# Designing an antibody Fv against CutA

The target is the cation tolerance protein CutA, from an unclassified Candidatus Omnitrophota bacterium: MQGVVVLTTAPDLKSANAIAKSLVTQKLAACVSVRSGFVSTYSWKGKIEKSNETVLLIKTLKKKFQGVKKAIRAMHPYELPEIIALPMVEVSKEYLSWMAEAVG

The starting Fv, with its heavy chain (HC) and light chain (LC) each numbered sequentially: VH: QVQLQESGPGLVKPSETLSLTCTVSGYSISNNSIHGWIRQPPGKGLEWIGSILGGYYSYYNPSLKTRVTISVDTSKNQFSLKLSSVTAADTAVYYCARQRRPKPVFGGRADSALDIWGQGTMVTVSS VL: QSALTQPPSASGSPGQSVTISCTGTSSDIGDSNYVSWYQQHPGKAPKLMIYEDDERPSGVPDRFSGSKSGNTASLTVSGLQAEDEADYYCSSNERVLQLVFGGGTKLTVL

Backbone model:
């Protein structure tokens, strides 16, 4: 049983909170942490661009990733949102058990 | 083939609720499309009223927010506008439209262009 | 004043070029927001002419072009034709689903 943190970004709290609620309600995530106030810097059409973002940290099991991805894409304002899974290389046994029960 | 069509009463009495429906053909609203309402008073400019993503969440023009509800009926492939407590100032042509989703995703930068418009329907608020 | 400022009118002769400006703040137009342009003939619905500052939808002639510098976006109509006589609106967004329009520019073809 492997835990993951799935990262995605949204343009604002309204969309981020809607996605977070949907993931937890559908038992696709045990917990979703949302934080605004991020600034992304990137190159776009030959220019350096900056955007304000809200980041979602989605704690779930690796086996849920496909469902999480599908749910995010259905609700996301962007056509091709970033969706990245990071493995939990270390996690307390009790917390992992709780996550497994929450997405059960 | 893709078409948006407004329908609803052309005359509404002051203090009542303006109610319009947009019927979508050529694609399904449940494909996470973004749809909006725009109005234009006679001889004046365009004013965005609000938008809804599928049936999930919506954004409203702050000046209208307390009076506006936009909703989706996926079974009929329609979305609707309700504007409460109307006055003569709400007399306008009302358009429904589809709003683009940005193709590549970088940060929070988003294109909100309205790529498909209905024909518009005139709504007059009068006694 | 609205968030986006356009000249109320513009004019040109057939075959000439006309540029319509749209000026806002850094929060409306600057590097963070895309600008769109709409053409509206009398009695008709608006038609999208430019999106993402400078992109044309399929079916829009390449004589319509958009640009942006600082807090000012521009629509240029080259090779002006009689059918280009219309009202032109710019629009910008502060967020994915929130829109603001300019006051509109009436383009007259002399």
């Amino acid at each position: 049983m492997q835990g993951v943190v799935v990262l995605t970004t949204a343009p604002d709290l309204k969309s981020a909170n809607a996605i977070a609620k949907s993931l937890v309600t559908q038992k696709l995530a045990a917990c979703v942490s949302v934080r605004s106030g991020f600034v992304s810097t990137y190159s776009w059409k030959g220019k350096i661009e900056k955007s304000n973002e809200t980041v979602l940290l989605i704690k779930t099991l690796k086996k849920k990733f496909q469902g999480v991805k599908k749910a995010i894409r259905a609700m996301h304002p962007y056509e091709l949102p970033e969706i990245i899974a990071l493995p939990m290389v270390e996690v307390s046994k009790e917390y992992l058990s709780w996550m497994a029960e929450a997405v059960g | 083939q893709v078409q948006l069509q407004e329908s609803g009463p052309g005359l509404v009495k002051p203090s009542e609720t303006l109610s319009l429906t947009c019927t979508v053909s050529g694609y399904s609203i449940s494909n996470n499309s973004i749809h909006g309402w725009i109005r234009q008073p006679p001889g004046k400019g365009l004013e965005w009223i609000g938008s809804i993503l599928g049936g999930y969440y919506s954004y409203y023009n702050p000046s209208l927010k307390t009076r506006v509800t936009i909703s989706v009926d996926t079974s009929k492939n329609q979305f609707s506008l309700k504007l409460s407590s109307v006055t003569a100032a709400d007399t306008a042509v009302y358009y429904c439209a589809r709003q683009r989703r940005p193709k590549p995703v970088f940060g929070g930068r988003a294109d909100s262009a309205l790529d498909i418009w209905g024909q518009g329907t005139m709504v007059t608020v009068s006694s | 004043q609205s968030a986006l400022t356009q000249p109320p009118s513009a004019s040109g002769s057939p075959g000439q070029s006309v540029t319509i400006s749209c000026t806002g703040t850094s929060s409306d137009i600057g590097d963070s927001n895309y600008v769109s342009w709409y053409q509206q003939h009398p009695g008709k619905a608006p038609k999208l002419m430019i999106y993402e500052d400078d992109e044309r939808p399929s079916g829009v002639p390449d004589r319509f072009s958009g640009s942006k510098s600082g807090n000012t976006a521009s629509l240029t109509v080259s090779g002006l034709q009689a059918e280009d006589e219309a009202d032109y609106y710019c629009s910008s967004n502060e967020r994915v689903l929130q829109l603001v329009f300019g006051g509109g520019t009436k383009l007259t073809v002399l």

However plausible they look, the structures and binding effects here are computed, not measured.

## The heavy-chain loops and the light-chain rim

The first design combines HC N32E, Y57L and G107A, and is predicted to bind far more loosely than the baseline, our starting Fv. It has no reliable modelled pose, so only the old contacts offer clues. HC N32 and G107 just graze the target, whereas HC Y57 lies against the target's helical K14, S15 and A18 and hydrogen-bonds to its M75 backbone. Leucine cannot make that bond, which makes it a suspect, though any of the mutations could contribute.

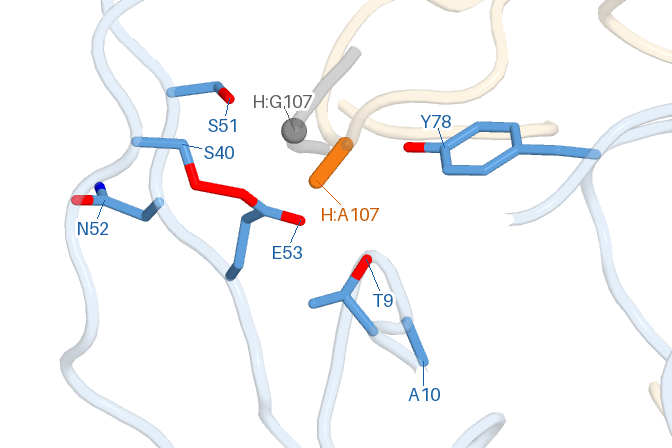
HC G107A near target T9, S40, E53 and Y78, with the old side chain gray, the new one orange and target residues blue. Here and below, any dashes link polar atoms that lie close in one sampled model; the text goes by what most predictions agree on, which may be fewer bonds.

Next come HC Y59I, P104S and V105I: a large predicted impairment, again with no dependable pose. HC Y59 normally rests against target D12 and K14 and hydrogen-bonds to D12, while the two CDR-H3 residues make only glancing contact. Losing the tyrosine could explain the result, as could loosening the loop by removing a proline.

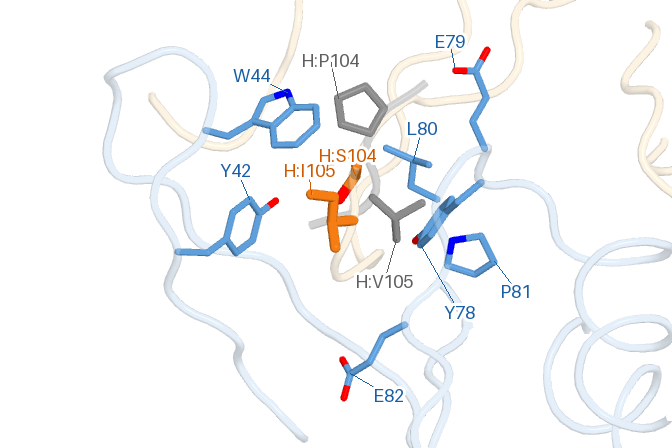
HC P104S and V105I near target Y42, W44, L80 and P81.

Against the baseline, LC S32N is predicted to leave binding about the same. The CDR-L1 serine only brushes target K50, and asparagine reaches its backbone with a hydrogen bond. A bond at the rim may just replace one with water. The baseline keeps its serine.

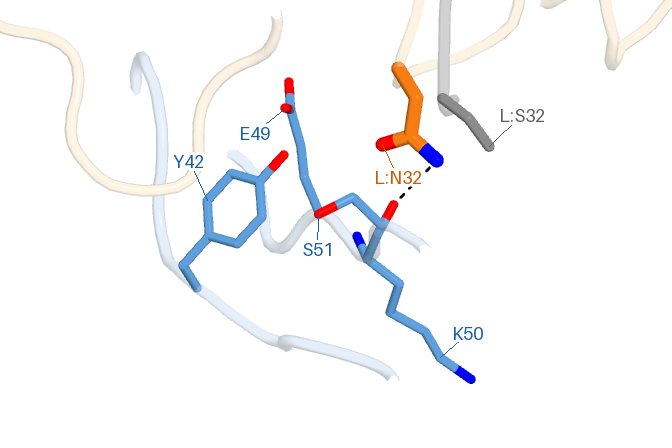
LC S32N beside target E49, K50 and S51.

## CDR-H3 and the target's strands

Carrying HC K103A, the Fv is expected to bind much like the baseline. The lysine skims target E79 and L80, while alanine settles against target W44. Next door, HC P102 gains contact with target P77 but loses its backbone hydrogen bond to E79. These changes may cancel, and the mutation is not kept.

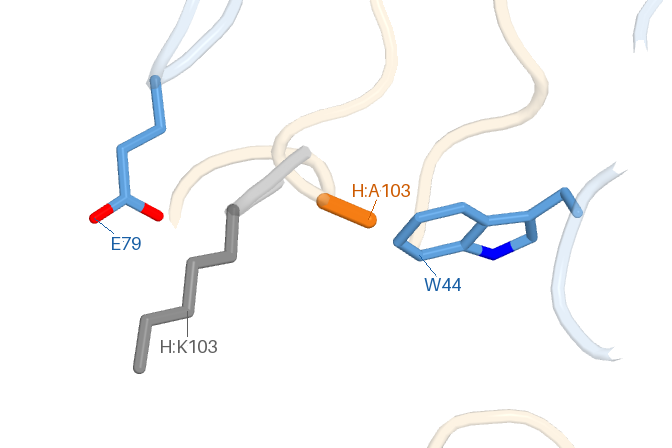
HC K103A with target W44 and E79.

According to the prediction, a design with HC F106R, HC G107D and LC R95K binds about as well as the baseline. HC F106 sits against the target's aromatic Y42 and W44; arginine only grazes Y42, and the new aspartate lightly touches both. LC K95 gives up the arginine's faint contact with target P11 and D12. LC E55 also loses its salt bridge to target K45, and LC V96 its contact with P77. The contacts don't explain why these losses cost so little, and nothing carries forward.

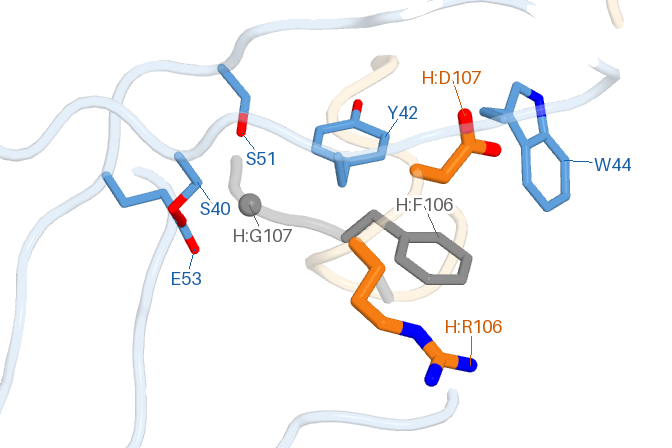
HC F106R and G107D near target Y42, W44 and E53.

With HC Y56V, Y59N and V105F, the Fv is expected to associate far less readily than the baseline. No trustworthy pose emerges. The design shrinks two CDR-H2 tyrosines, HC Y56 against target M75 and HC Y59 against D12 and K14, while adding bulk near target L80, P81 and E82. Either lost contact or crowding could be responsible.

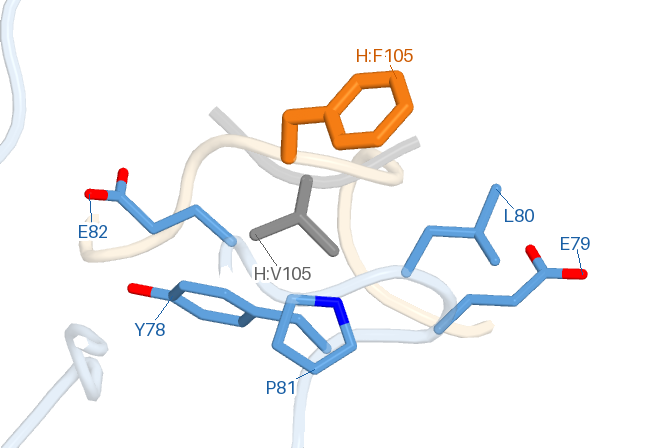
HC V105F near target L80, P81 and E82.

HC N32G with F106H is predicted to bind more tightly than the baseline. The CDR-H1 position stays marginal, with glycine just brushing target A74. Histidine gives up phenylalanine's contact with target W44 but keeps Y42 and hydrogen-bonds to E53 and E82. A ring with polar nitrogens seems well suited to this mix of aromatic and acidic neighbors, although neither mutation is tested alone. HC R101 also shifts, trading backbone bonds with target P77 and Y78 for one with R73 and a contact with E79. This pair becomes the baseline.

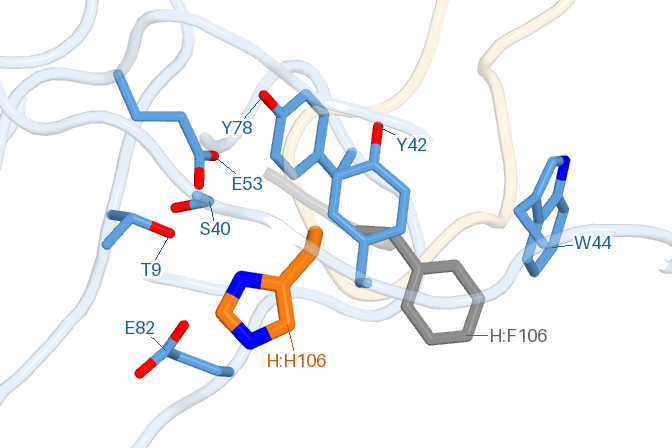
HC F106H among target Y42, W44, E53 and E82.

Then HC G32F, Y57L and H106Q: a severe predicted impairment, without a credible pose. Phenylalanine adds bulk near target A74, leucine again removes the tyrosine that spans the K14 helix and M75, and glutamine offers hydrogen bonding but no ring for target Y42. Their effects can't be separated.

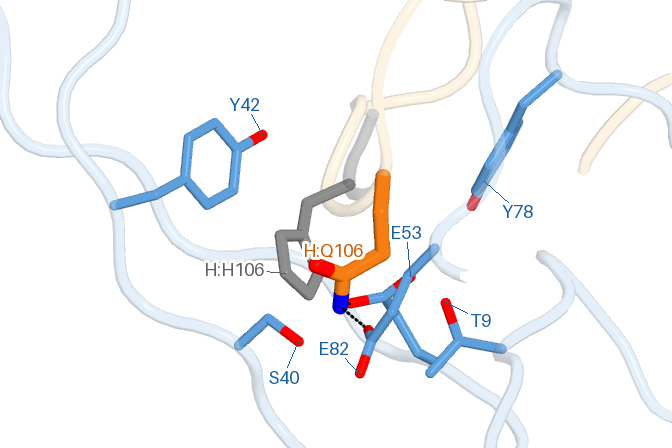
HC H106Q near target Y42, E53 and E82.

Against the baseline, HC V105P is predicted to make a better binder. Valine leans on target L80, whereas proline lies against W44, a favorable pairing of a small rigid ring with a broad aromatic face. HC H106 adds a hydrogen bond to target T9 and contact with S40, and HC L53 regains target P77. Proline may hold CDR-H3 in a shape that seats the histidine better. It joins the baseline.

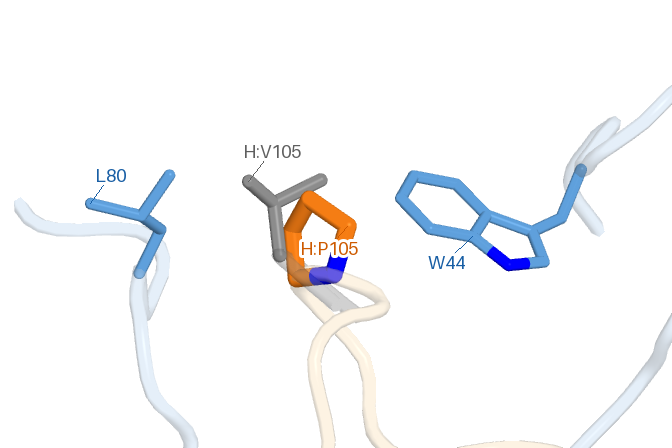
HC V105P with target W44 and L80.

Carrying HC Y59Q and H106S, the Fv is predicted to bind far worse than the baseline, and it can't be placed with any certainty. Both replacements are polar, but both remove a ring. Glutamine lacks the tyrosine's flat surface for target D12 and K14. Serine is probably too short to bridge target T9 and E53 while touching S40, Y42 and E82, as the histidine does.

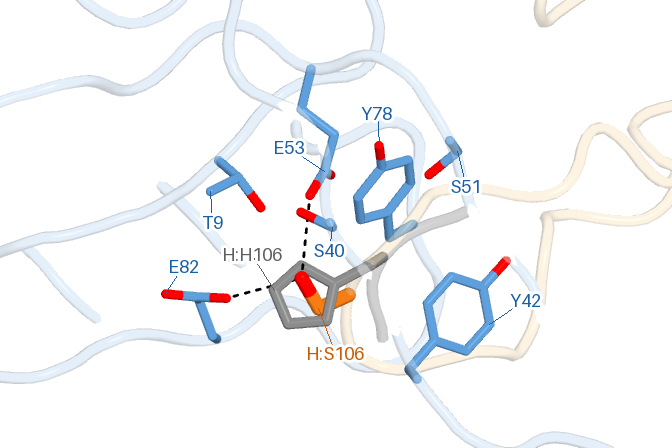
HC H106S near target T9, Y42, E53 and E82.

According to the prediction, HC H106R alone binds worse than the baseline. Arginine might seem a natural partner for glutamates, yet it only grazes target Y42 and E82, losing the histidine's bonds to T9 and E53. The backbone bond to target S51 passes to HC G107, and HC K103 and P104 come away from target W44. Fit seems to matter more here than positive charge. Arginine's earlier tolerance came against phenylalanine, which had no such bonds to lose, and alongside other mutations.

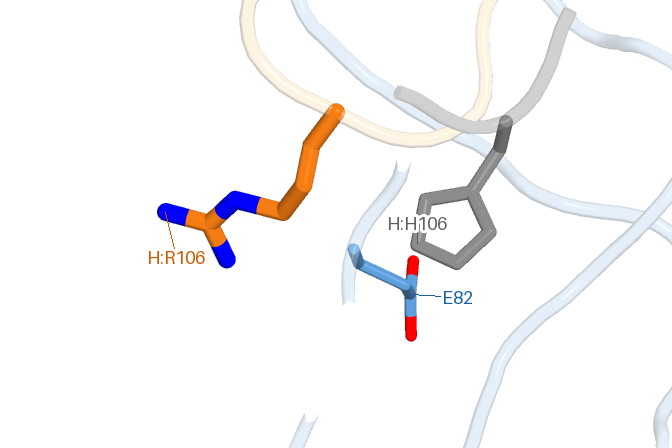
HC H106R near target E82, with the old binder laid onto the new pose.

## The target's 73–79 segment and the loops around it

With HC L53I, HC R101Y and LC L97Q, the Fv is expected to associate much less readily than the baseline. Isoleucine only skims target M75 and P77, where leucine sat snugly. Tyrosine keeps the arginine's contact with target E79 but loses its bonds to the R73 and H76 backbone. LC Q97, replacing a leucine that brushed target P77, hydrogen-bonds to D12, and HC Y57 gains contact with M75, while LC V96 loses P11. The weakened hold on this segment probably outweighs the gains.

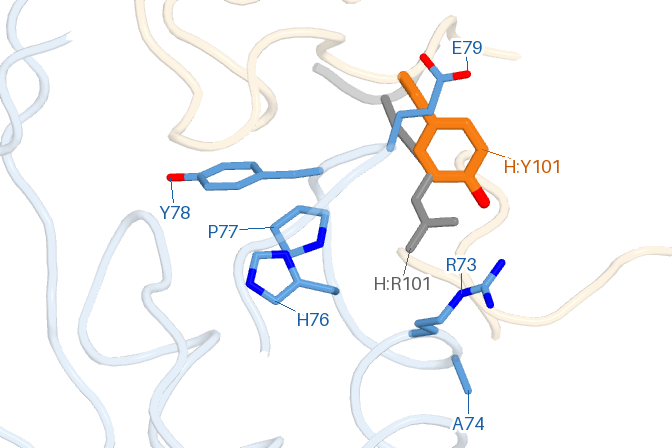
HC R101Y beside target R73, H76 and E79.

HC Y57T with R101N is expected to bind far more loosely than the baseline. Threonine touches only target K14, abandoning S15, A18 and the M75 backbone. Asparagine contacts and hydrogen-bonds to target P77 instead of reaching R73 and H76. Neighbors rearrange: HC N31 meets target M75, HC G32 bonds to the A74 backbone and HC Y56 meets A18, but HC L53 loses M75 and HC H106 loses its T9 bond. The new contacts apparently can't replace the reach of the original side chains.

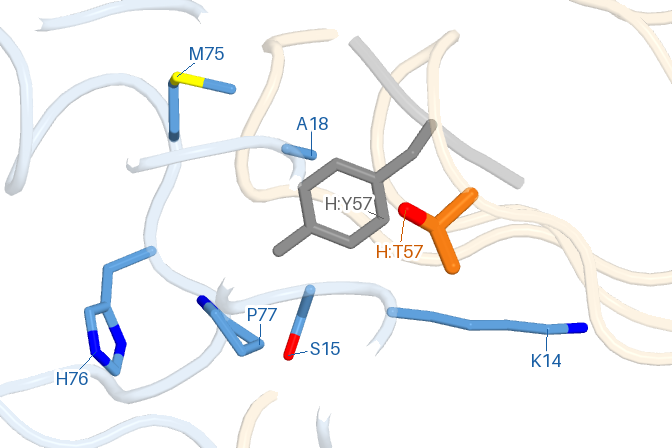
HC Y57T with target K14, S15, A18 and M75.

Next, HC Y57K, R101G and R109K: a large computed impairment, with no convincing pose. Lysine at HC 57 puts a positive charge near target K14, and glycine removes the side chain that bonds to the R73 and H76 backbone. HC R109K keeps its charge but may alter the salt bridge to target E49. No single cause stands out.

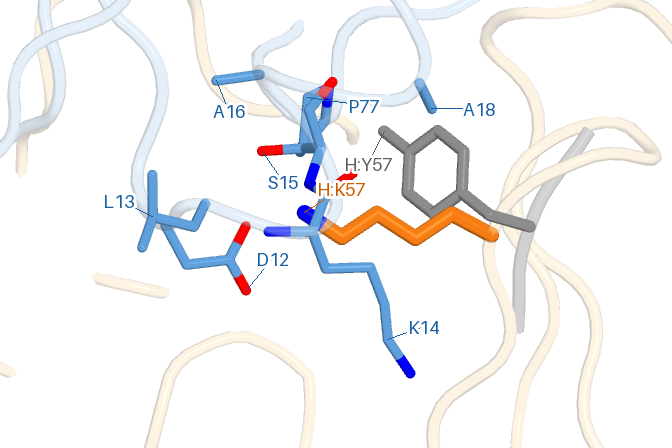
HC Y57K near target K14, S15 and A18, with the variant laid onto the earlier design's pose.

Against the baseline, HC Y57E with R101F is predicted to make a much poorer binder, whose pose is also uncertain. Glutamate could in principle pair with target K14, but it lacks tyrosine's ring and cannot readily donate a hydrogen bond. Phenylalanine likewise has no donor for the target's backbone carbonyls around H76.

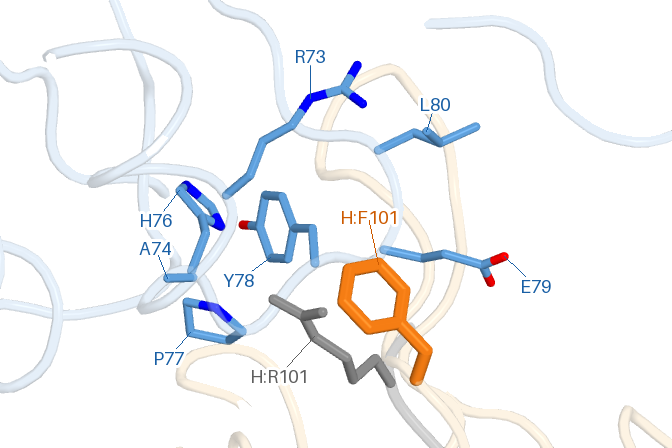
HC R101F near target R73, H76 and E79, with the variant laid onto the earlier design's pose.

Carrying HC L53F, the Fv is expected to bind worse than the baseline. Phenylalanine retains leucine's contacts with target M75 and P77 and adds H76, but HC R101 loses its bond to the R73 backbone. The larger ring may disturb its neighbors, so more contact need not mean a better fit.

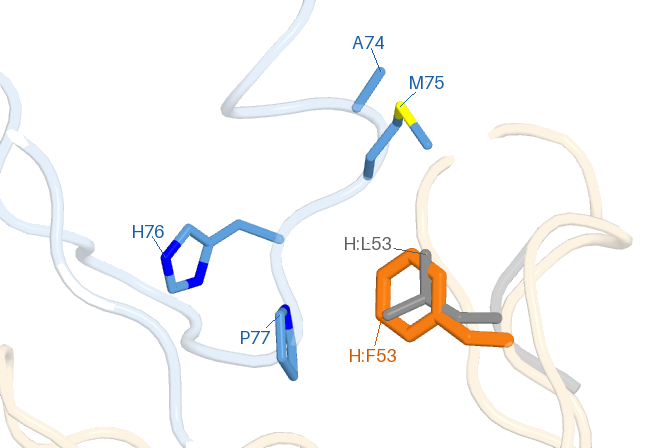
HC L53F against target M75, H76 and P77.

According to the prediction, HC R101K, HC P104Q and LC S32N together bind better than the baseline. Lysine gives up the bond to target R73 but keeps the H76 backbone bond and the E79 contact, and also lies along P77 and Y78. Glutamine preserves proline's contacts with target Y42 and W44. LC N32 brushes target K50 and S51, where serine had no lasting contact. Since LC S32N was neutral on an earlier baseline, the HC mutations are the likelier source of the gain, though neither is isolated. All three are kept.

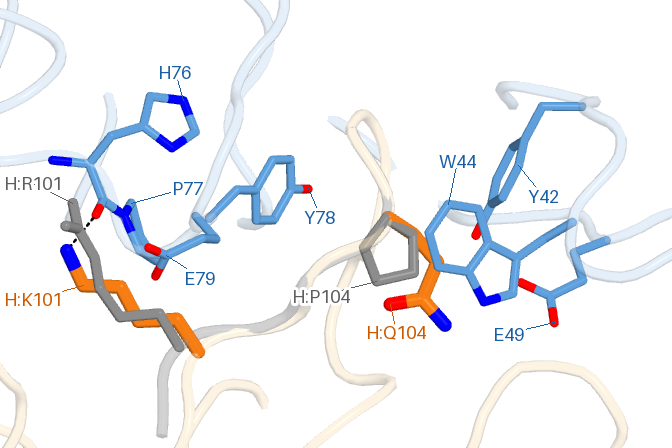
HC R101K and P104Q with target Y42, W44, H76, P77, Y78 and E79.

## The whole interface

The best design carries HC N32G, R101K, P104Q, V105P and F106H plus LC S32N, and is predicted to bind far better than the start, with a well-defined modelled interface: VH: QVQLQESGPGLVKPSETLSLTCTVSGYSISNGSIHGWIRQPPGKGLEWIGSILGGYYSYYNPSLKTRVTISVDTSKNQFSLKLSSVTAADTAVYYCARQRKPKQPHGGRADSALDIWGQGTMVTVSS VL: QSALTQPPSASGSPGQSVTISCTGTSSDIGDNNYVSWYQQHPGKAPKLMIYEDDERPSGVPDRFSGSKSGNTASLTVSGLQAEDEADYYCSSNERVLQLVFGGGTKLTVL

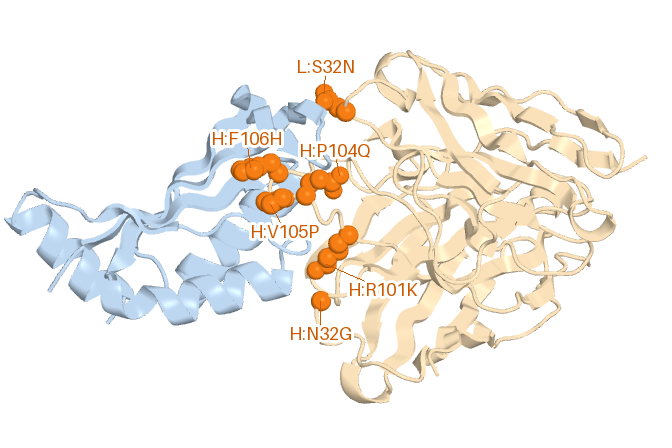
The final complex, with the target pale blue, the binder pale orange and side chains that differ from the start as orange spheres.

In CDR-H2, the predictions favor tyrosines at HC 57 and 59, covering the target from D12 to A18 and supplying hydrogen bonds. Every design replacing either fares far worse, though always with other mutations present. HC Y56 and L53 cover target M75, with the leucine also meeting P77, and leucine appears to fit better than phenylalanine or isoleucine.

In CDR-H3, they favor a long, positively charged hydrogen-bond donor at HC 101 for the target's H76 backbone; designs with aromatic or short residues there all fare poorly. Proline at HC 105 suits target W44, and histidine at HC 106 suits the site formed by target T9, Y42, E53 and E82. HC P102 and G108 add backbone bonds to target E79 and Y78, while LC E52 and E55 pair with target K45 at the rim.

The predictions argue against stripping the CDR-H2 rings, adding bulk at HC 53 or swapping the fitted histidine for arginine. They favor compact rings and donors that reach the target's backbone, and give little reward for an extra hydrogen bond at the edge.